# Nanobody edits against an XkdN-like tail assembly chaperone

The target is the phage XkdN-like tail assembly chaperone protein (TAC) from Paenibacillus aquistagni.

Target sequence, which may be one domain of the protein: MNRDPRLTLADLVAKKLQKQEKKRKTKDYFVPSLEGNVLIEQPEEAIVLKSMDMMGDGNLTSIVAAYDYLIYNSIAVFRDPELHKEYEIIDPIDIVSALLELNERFQIGEAITKMSGIEDLGNDVKN

Starting nanobody (VHH), numbered sequentially along the chain: DVQLQASGGGSVQAGGSLRLSCVASQNISGIQLVGWYRQVPGSQRERVALIFGASIKYAGSVEGRFTISRDNAKNSIYLQMNNLKPEDSAVYYCRASRSESYWGQGTQVTVSS

The two are predicted to dock like this:
């Protein structure tokens, strides 16, 4: 049996169909401040890339802002308009700091980064 | 998908009490946001009470008179309504939210003078 290692048209069509059917990863995450779990949904690639751009200067303020951005875009209940009303949120991103302690924002942000496969690359660069 | 079934409505005189129940078709222990809303014909639906994690919020007009609770073992959300007033008359809807929002069908509460 001969095997051709090059991708065929059929291979490319199958990969396109697999990509179209790919489900986002999810993870239940316990949040002490909420005394309960939230559902983390893997963010779109563009969200991850923007967060990396936001934290690129290495400033702690920038890193926290990037983590808030990741959290907001990865936890659907934080985007619920009824929740924003109850916490008097004007800028939607502020729901993250309103509900979570700083250490939780770091821990959850790191968990989302790890879920997306980026955390180890960032650590290698810093070291 | 979660289906919610609301019940417990009825007619009551002012000053009376009612307890609304909302039974979910699936386990709700992982749902962080649940609530009760009400609607009078011709008006927008308004929030009555909300549970988010350990936090509970009420509309100002019902605070001190209504109590929201949940029983995860029974897959149920409750609204205890005390000292009812005619302005509390409405259709009451329960809500649960995780990745998507789910609503009950509503139960009528009528408070007469």
């Amino acid at each position: 049996m001969n095997r051709d290692p090059r991708l065929t048209l059929a291979d490319l069509v199958a990969k396109k169909l697999q990509k179209q059917e790919k489900k986002r990863k999810t993870k239940d995450y316990f949040v002490p401040s909420l005394e309960g779990n939230v559902l983390i949904e893997q963010p779109e690639e563009a969200i991850v890339l923007k967060s990396m751009d936001m934290m690129g200067d290495g400033n702690l303020t920038s890193i926290v802002a990037a983590y808030d951005y990741l959290i907001y875009n990865s936890i659907a209940v934080f985007r619920d308009p009824e929740l924003h009303k109850e916490y008097e949120i004007i800028d939607p991103i502020d729901i993250v700091s309103a509900l979570l302690e700083l250490n939780e924002r770091f821990q959850i942000g790191e968990a989302i980064t790890k879920m997306s496969g980026i955390e180890d690359l960032g650590n290698d660069v810093k070291n | 998908d979660v289906q919610l079934q609301a019940s417990g409505g009825g007619s009551v005189q002012a000053g009376g009490s009612l307890r609304l129940s909302c039974v979910a078709s699936q386990n709700i222990s992982g749902i962080q946001l649940v609530g009760w809303y009400r609607q009078v014909p011709g008006s927008q639906r308004e929030r009555v009470a909300l549970i988010f994690g350990a936090s509970i919020k009420y509309a100002g007009s019902v605070e001190g008179r209504f109590t929201i609770s949940r029983d995860n073992a029974k897959n149920s959300i409750y609204l205890q309504m005390n000292n009812l007033k005619p302005e509390d008359s409405a259709v009451y809807y329960c809500r649960a939210s995780r990745s998507e929002s789910y609503w009950g069908q509503g139960t009528q509460v009528t408070v007469s003078s």

All structures and outcomes below are computed; no experiment has tested any of them.

## Step 1: L50H

L50 lies in CDR2 of the binder, where its greasy side chain rests against target E86. The edit replaces it with histidine.

L50H and predicted binding to the target. Direction: sharply downward. The starting design remains the incumbent. The model finds no placement for H50 that it trusts, so no new contacts can be read. Histidine is a flat, more polar ring, and a likely reason is that the space suits leucine's shape better.

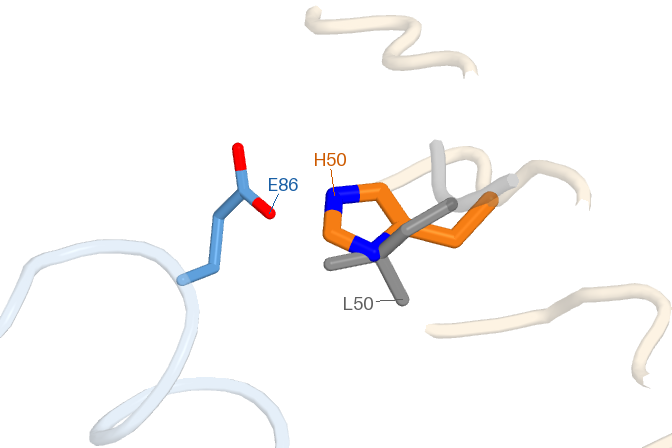
Close-up of L50H near target residue E86, with the old side chain gray, the new one orange and the target's residue blue. The close-ups each come from a single predicted structure, whose polar contacts are dashed; the text counts only contacts that most of the models share.

## Step 2: S55L

S55, also in CDR2, is a small polar residue at the margin of the interface, with only slight contact to target Y87. Leucine is larger and greasy.

The predicted binding outcome for S55L, with the incumbent as the point of comparison, is a loss. The edit is dropped. L55 has no reliable modelled position. The added bulk is a plausible cause, though the contacts do not show what it disturbs.

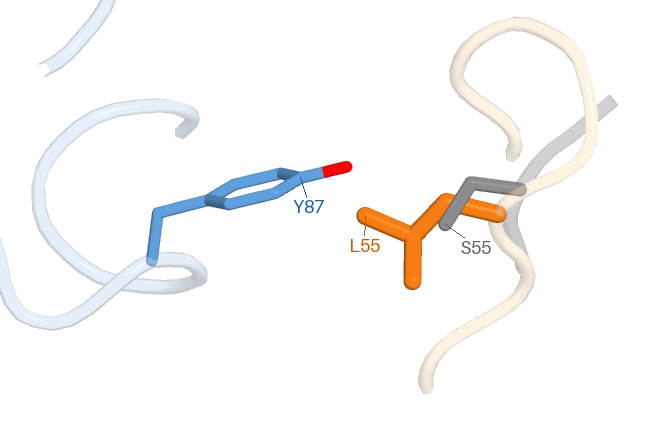
Close-up of S55L near target residue Y87.

## Step 3: G53P

G53 sits in CDR2 close to target L34 but, without a side chain, makes little of it. Proline adds a compact, nonpolar ring.

Effect on predicted affinity, G53P: beneficial. The edit is carried forward. P53 now rests on target L34 and L83, and the likely gain is this added nonpolar contact. Around it, Q32 moves from target G36 to L34, and R47 adds a salt bridge with target E82 but comes near the like-charged K85. L33 loses its contact with target V77, and Y37 its packing against E82.

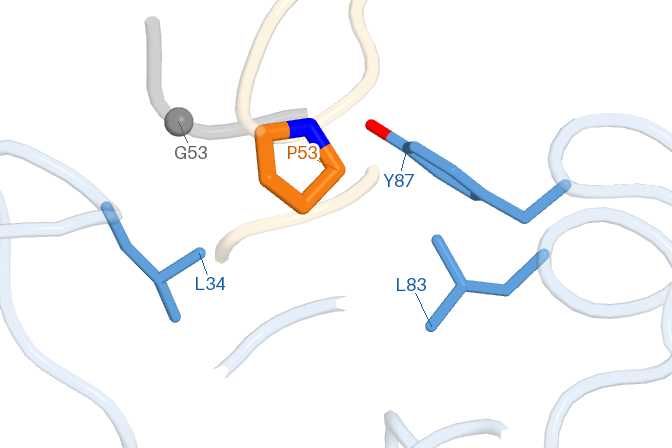
Close-up of G53P with target residues L34, L83 and Y87.

## Step 4: S97F

S97 is in CDR3, where it hydrogen-bonds to target D80. Phenylalanine is much larger, and its side chain cannot form that bond.

The complex between the target and the S97F variant is predicted to bind far less tightly than the incumbent, which stays in place. F97 has no dependable pose. Losing the polar partner of D80 may contribute, but the contacts alone do not account for so large a drop.

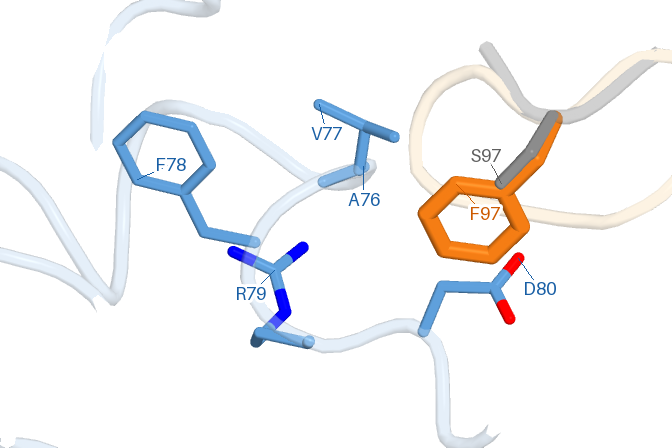
Close-up of S97F, laid onto the earlier design's pose, with target residues A76, V77, F78, R79 and D80.

## Step 5: S29K/S55T

S29, in CDR1, lies at the edge of the interface near target N37. S55, in CDR2, now hydrogen-bonds to target E86. The edits bring a long, positively charged lysine to the first position and a slightly larger hydroxyl residue to the second.

The S29K/S55T change seems to hurt, and the predicted loss is large. Neither edit is kept. The model places neither new residue with confidence. Threonine could in principle still hydrogen-bond, so the contacts leave the result unexplained, and the pair cannot be separated.

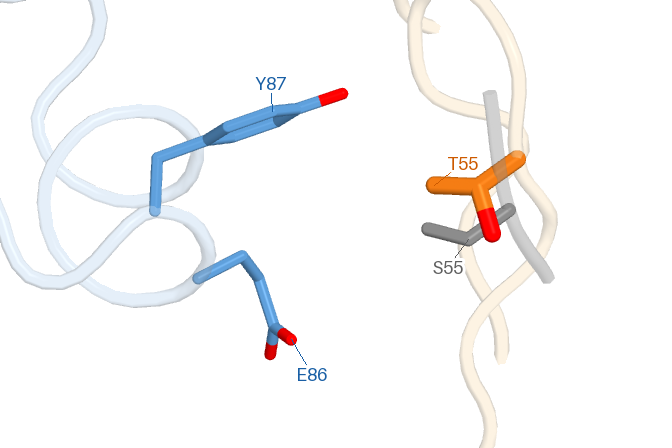
Close-up of S55T with target residues E86 and Y87.

## Step 6: G30N/S97Y

G30, in CDR1, only grazes target N37, while S97 keeps its hydrogen bond to target D80. Asparagine gives position 30 a polar side chain; tyrosine gives position 97 a large aromatic ring that still carries a hydroxyl.

Following G30N/S97Y, this binder is expected to bind the target much less tightly. The incumbent is unchanged. Neither N30 nor Y97 settles into a trustworthy position. Both edits add bulk, which may be the difficulty, but nothing here shows which one matters more.

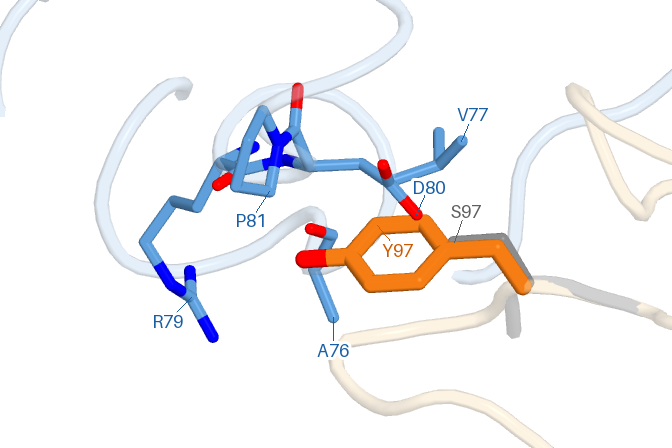
Close-up of S97Y, laid onto the earlier design's pose, with target residues A76, V77, R79, D80 and P81.

## Step 7: L50I/R95K

In the incumbent, L50 rests against target E82, and R95, in CDR3, forms a salt bridge with target D80. Both edits are conservative: isoleucine stays greasy, and lysine stays positive.

L50I/R95K and predicted binding to the target. Direction: strongly downward. Both edits are set aside. The modelled pose is unreliable at both positions. Since greasiness and charge are preserved, side-chain shape is the likelier issue, at one site or both.

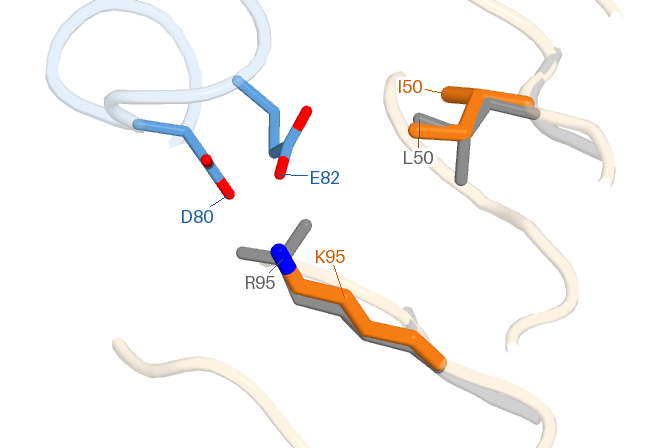
Close-up of L50I and R95K with target residues E82 and D80.

## Step 8: Q32E

Q32, in CDR1, lies against target L34 and hydrogen-bonds to the backbone of target N37. Glutamate is nearly the same size but negatively charged.

The predicted binding outcome for Q32E, with the incumbent as the point of comparison, is a heavy loss. Glutamine stays. E32 has no confident placement, so its new surroundings are unknown. The added charge is the main chemical difference and therefore the likely cause in this pose.

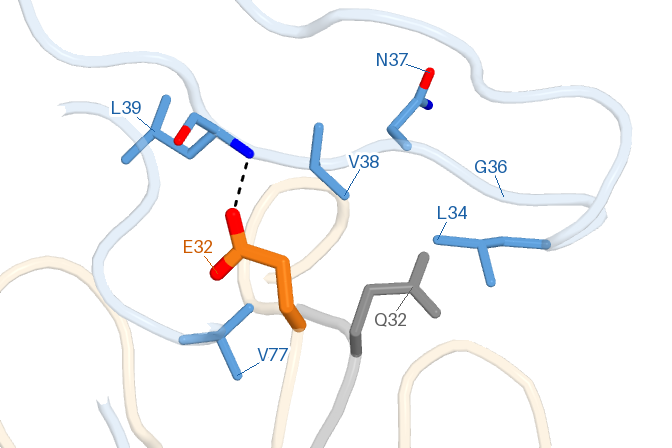
Close-up of Q32E with target residues L34, G36, N37, V38, L39 and V77.

## Step 9: L50F

L50 still rests against target E82. Phenylalanine keeps the position nonpolar but puts a bulky aromatic ring there.

Effect on predicted affinity, L50F: detrimental, and severely so. The incumbent is retained. The model does not commit to a position for F50. Because the edit preserves greasiness, the ring's size and shape are the likelier problem.

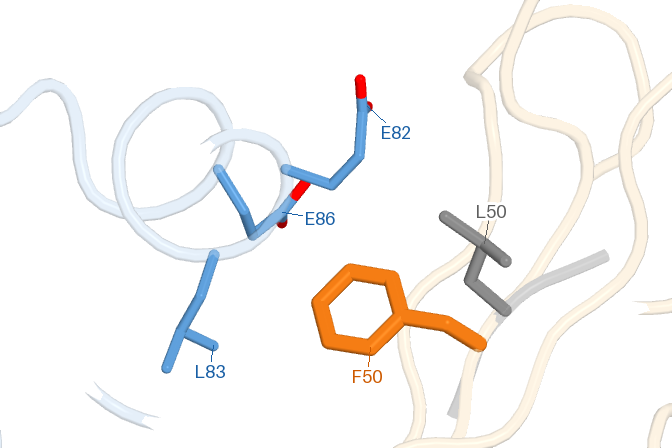
Close-up of L50F with target residues E82, L83 and E86.

## Step 10: F52Y/S99G

F52, in CDR2, contacts target E82, L83 and E86. S99, in CDR3, lies lightly near target L39, E41 and A76. Tyrosine adds a hydroxyl to the ring at position 52, and glycine removes the side chain at 99.

The complex between the target and the F52Y/S99G variant is predicted to bind far less tightly than the incumbent. Neither edit is adopted. Both new residues lack a credible pose. A polar group on the F52 ring may be unwelcome beside L83, but the loss cannot be assigned to either edit.

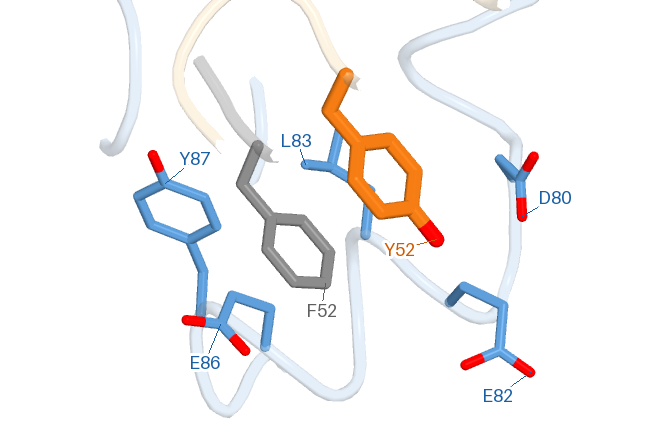
Close-up of F52Y with target residues D80, E82, L83, E86 and Y87.

## Step 11: P53T/K57R

P53 rests on target L34 and L83. K57, also in CDR2, packs against target E86 and pairs with its charge. Threonine brings a hydroxyl to position 53, while arginine keeps the positive charge at 57.

The P53T/K57R change seems to help, with a large predicted gain, and becomes the incumbent. The whole pose shifts. T53 touches L34 and hydrogen-bonds to its backbone, giving up L83. R57 keeps the salt bridge with E86, hydrogen-bonds to that residue's backbone and reaches Y87. Arginine's larger, multi-pronged group may explain part of the gain, but the two edits are not separated.

Elsewhere, Q32 trades its target L34 and N37 contacts for V38, L33 regains V77, and Y37 again packs on E82. R47 loses its salt bridge with E82.

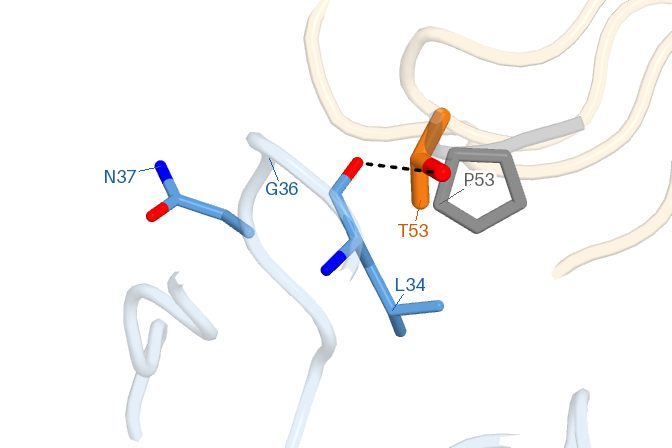
Close-up of P53T, with the old binder laid onto the new pose, and target residues L34, G36 and N37.

## Step 12: T53V

T53 touches target L34 and hydrogen-bonds to its backbone. Valine is similar in size but has no hydroxyl, so it cannot keep that bond.

Following T53V, this binder is expected to bind the target more tightly. Valine is carried forward. V53 stays against L34 and adds contact with target G36, while R57 now also packs on E86. The likely reason is that a nonpolar side chain suits the surface beside L34 better than a polar one.

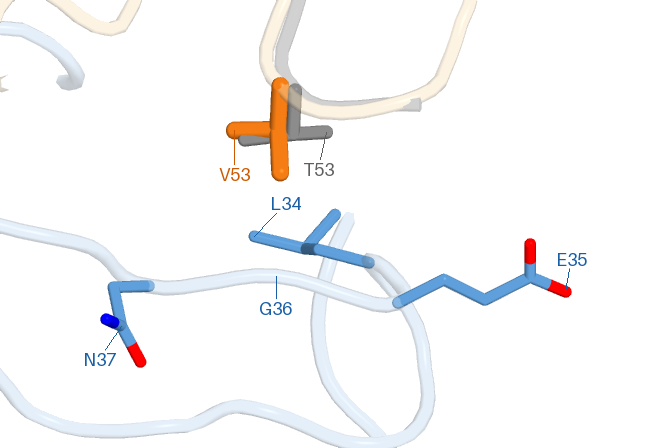
Close-up of T53V with target residues L34, E35, G36 and N37.

## Step 13: S97F

This edit returns on a changed background. S97 again hydrogen-bonds to target D80, and phenylalanine again replaces it.

S97F and predicted binding to the target. Direction: essentially none. Serine stays in the incumbent. This time the ring has a clear position, against target A76, V77 and D80, and L33 gains contact with L83. New nonpolar contact probably offsets the lost hydrogen bond.

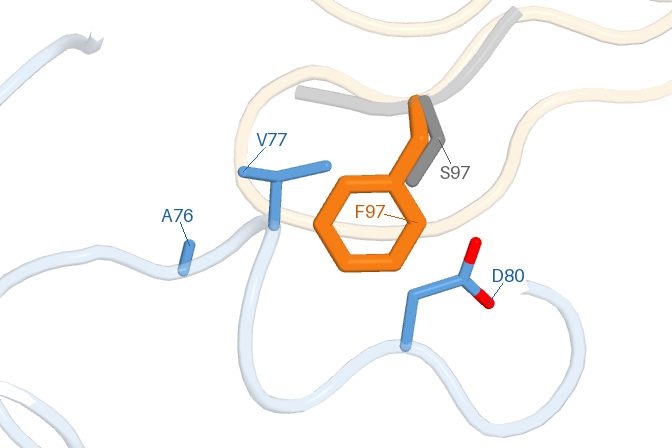
Close-up of S97F with target residues A76, V77 and D80.

## Step 14: L50R/S97R

L50 is back against target E86, and S97 hydrogen-bonds to target D80. Each edit places a positively charged arginine opposite an acidic residue.

The predicted binding outcome for L50R/S97R, with the incumbent as the point of comparison, is a loss. Both edits are left out. The intended-looking partners do meet: R50 forms a salt bridge with E86, and R97 forms one with D80. Yet F52 loses target Y87, and R57 loses Y87 and its hydrogen bond to the E86 backbone. Crowding of like charges between R50 and R57 near E86 is one possible reason.

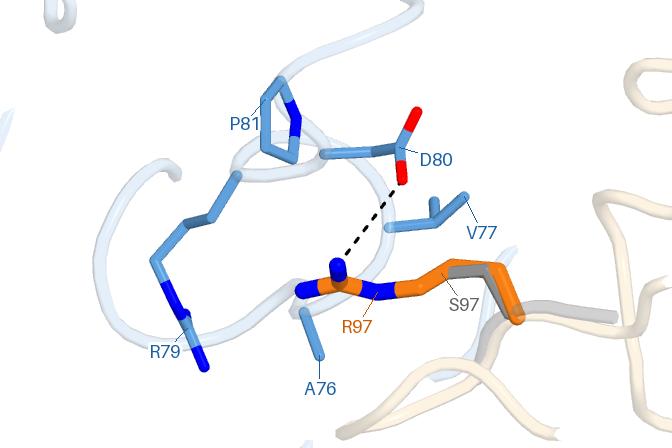
Close-up of S97R with target residues A76, V77, R79, D80 and P81.

## Step 15: L33T

L33, in CDR1, packs against target V77 and D80. Threonine is smaller and more polar.

Effect on predicted affinity, L33T: detrimental, by a wide margin. Leucine remains. T33 makes only faint contact with V77. Y37 also loses its hydrogen bond to target E82, and L50 its contact with E86. The shorter side chain probably leaves too little nonpolar contact at V77.

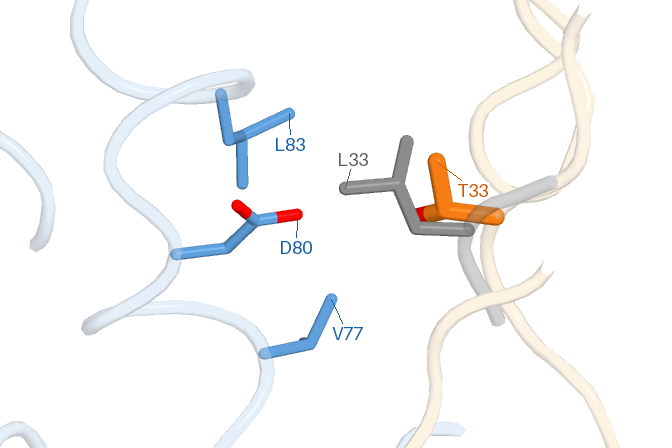
Close-up of L33T with target residues V77, D80 and L83.

## Step 16: R95Y/R98L

R95 forms a salt bridge with target D80 and packs on E82; R98, also in CDR3, lies against target L39. Tyrosine and leucine remove both positive charges.

The complex between the target and the R95Y/R98L variant is predicted to bind about as tightly as the incumbent, which is kept. Y95 hydrogen-bonds to D80 and packs on D80 and E82, while L98 sits loosely near A76 and V77. L33 gains L83, and S97 and S101 gain contacts with D80; R57 loses packing on E86, and S99 a hydrogen bond to E41. These changes probably balance out.

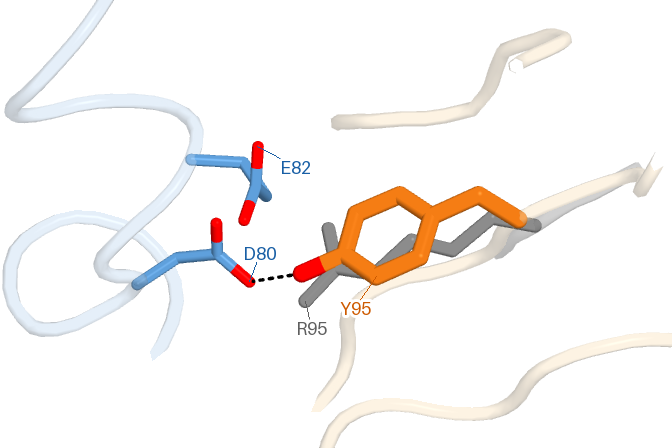
Close-up of R95Y with target residues D80 and E82.

## Step 17: Q32E/S97F

Q32 now packs on target V38 and V77, and S97 hydrogen-bonds to target D80. The edits combine a negative charge at 32 with an aromatic ring at 97.

The Q32E/S97F change seems to help, according to the predictions, and replaces the incumbent. E32 contacts V38, L39 and V77 and hydrogen-bonds to the L39 backbone. F97 packs on A76, V77 and D80. L33 swaps D80 for L83, and R98 gains a salt bridge with target D28. The new E32 contacts are a likely contributor, since S97F alone is neutral on this background, but Q32E alone is untested here.

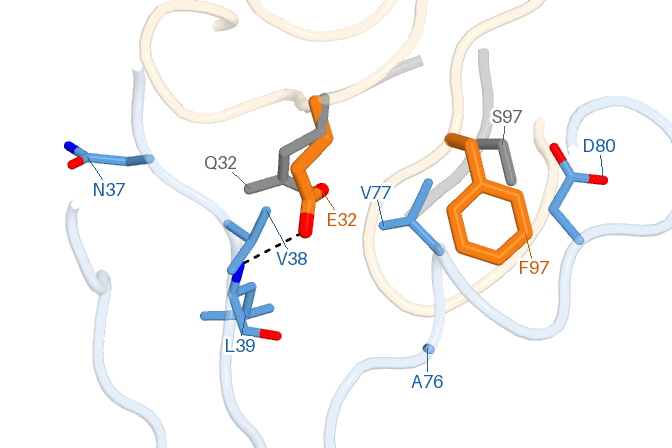
Close-up of Q32E and S97F with target residues N37, V38, L39, A76, V77 and D80.

## The final design

The last incumbent is the overall best, predicted to bind far more tightly than the start. It carries Q32E, G53V, K57R and S97F.

Final sequence: DVQLQASGGGSVQAGGSLRLSCVASQNISGIELVGWYRQVPGSQRERVALIFVASIRYAGSVEGRFTISRDNAKNSIYLQMNNLKPEDSAVYYCRAFRSESYWGQGTQVTVSS

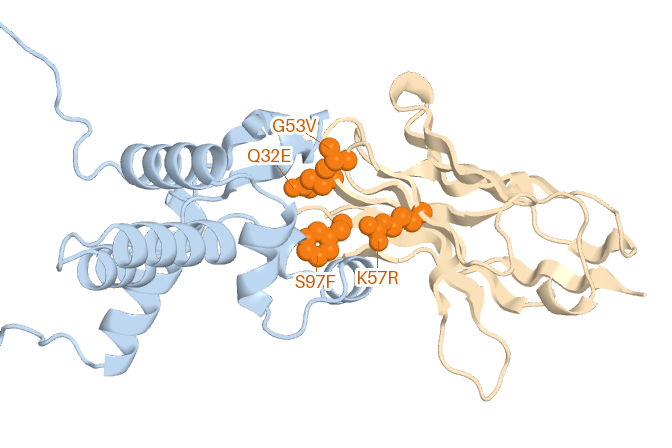
The whole final complex, with the target pale blue, the binder pale orange and the side chains that differ from the start shown as orange spheres.

## What this target wants from a binder

The predictions favor a nonpolar core ringed by charge pairs. At position 53, a compact nonpolar side chain against target L34 is favored: proline improves on glycine, and valine on threonine. L33 is best left as leucine, beside V77 and L83. F52 contacts L34, V77, L83 and L99 in the final model; its one replacement fails only alongside another edit, so the case for it is weaker.

Around that core, positive side chains suit the target's acids. R57 and R47 meet E86, R95 meets D80, and R98 meets D28. Arginine at 57 looks promising, though it arrives together with a change at 53. Charge at 95 and 98 is not strictly required, since their joint replacement is neutral.

Position 50 favors leucine: every substitute tried loses, though two come with partner edits. Even a new salt bridge there does not rescue binding. Larger residues at 55 also fare poorly, once alone and once in a pair.

Positions 32 and 97 depend on context. Glutamate at 32 and phenylalanine at 97 each fail on an earlier background, yet succeed together on a later one. The predictions therefore favor retesting such edits after the pose shifts, and judging a new contact by what the rest of the interface gives up for it.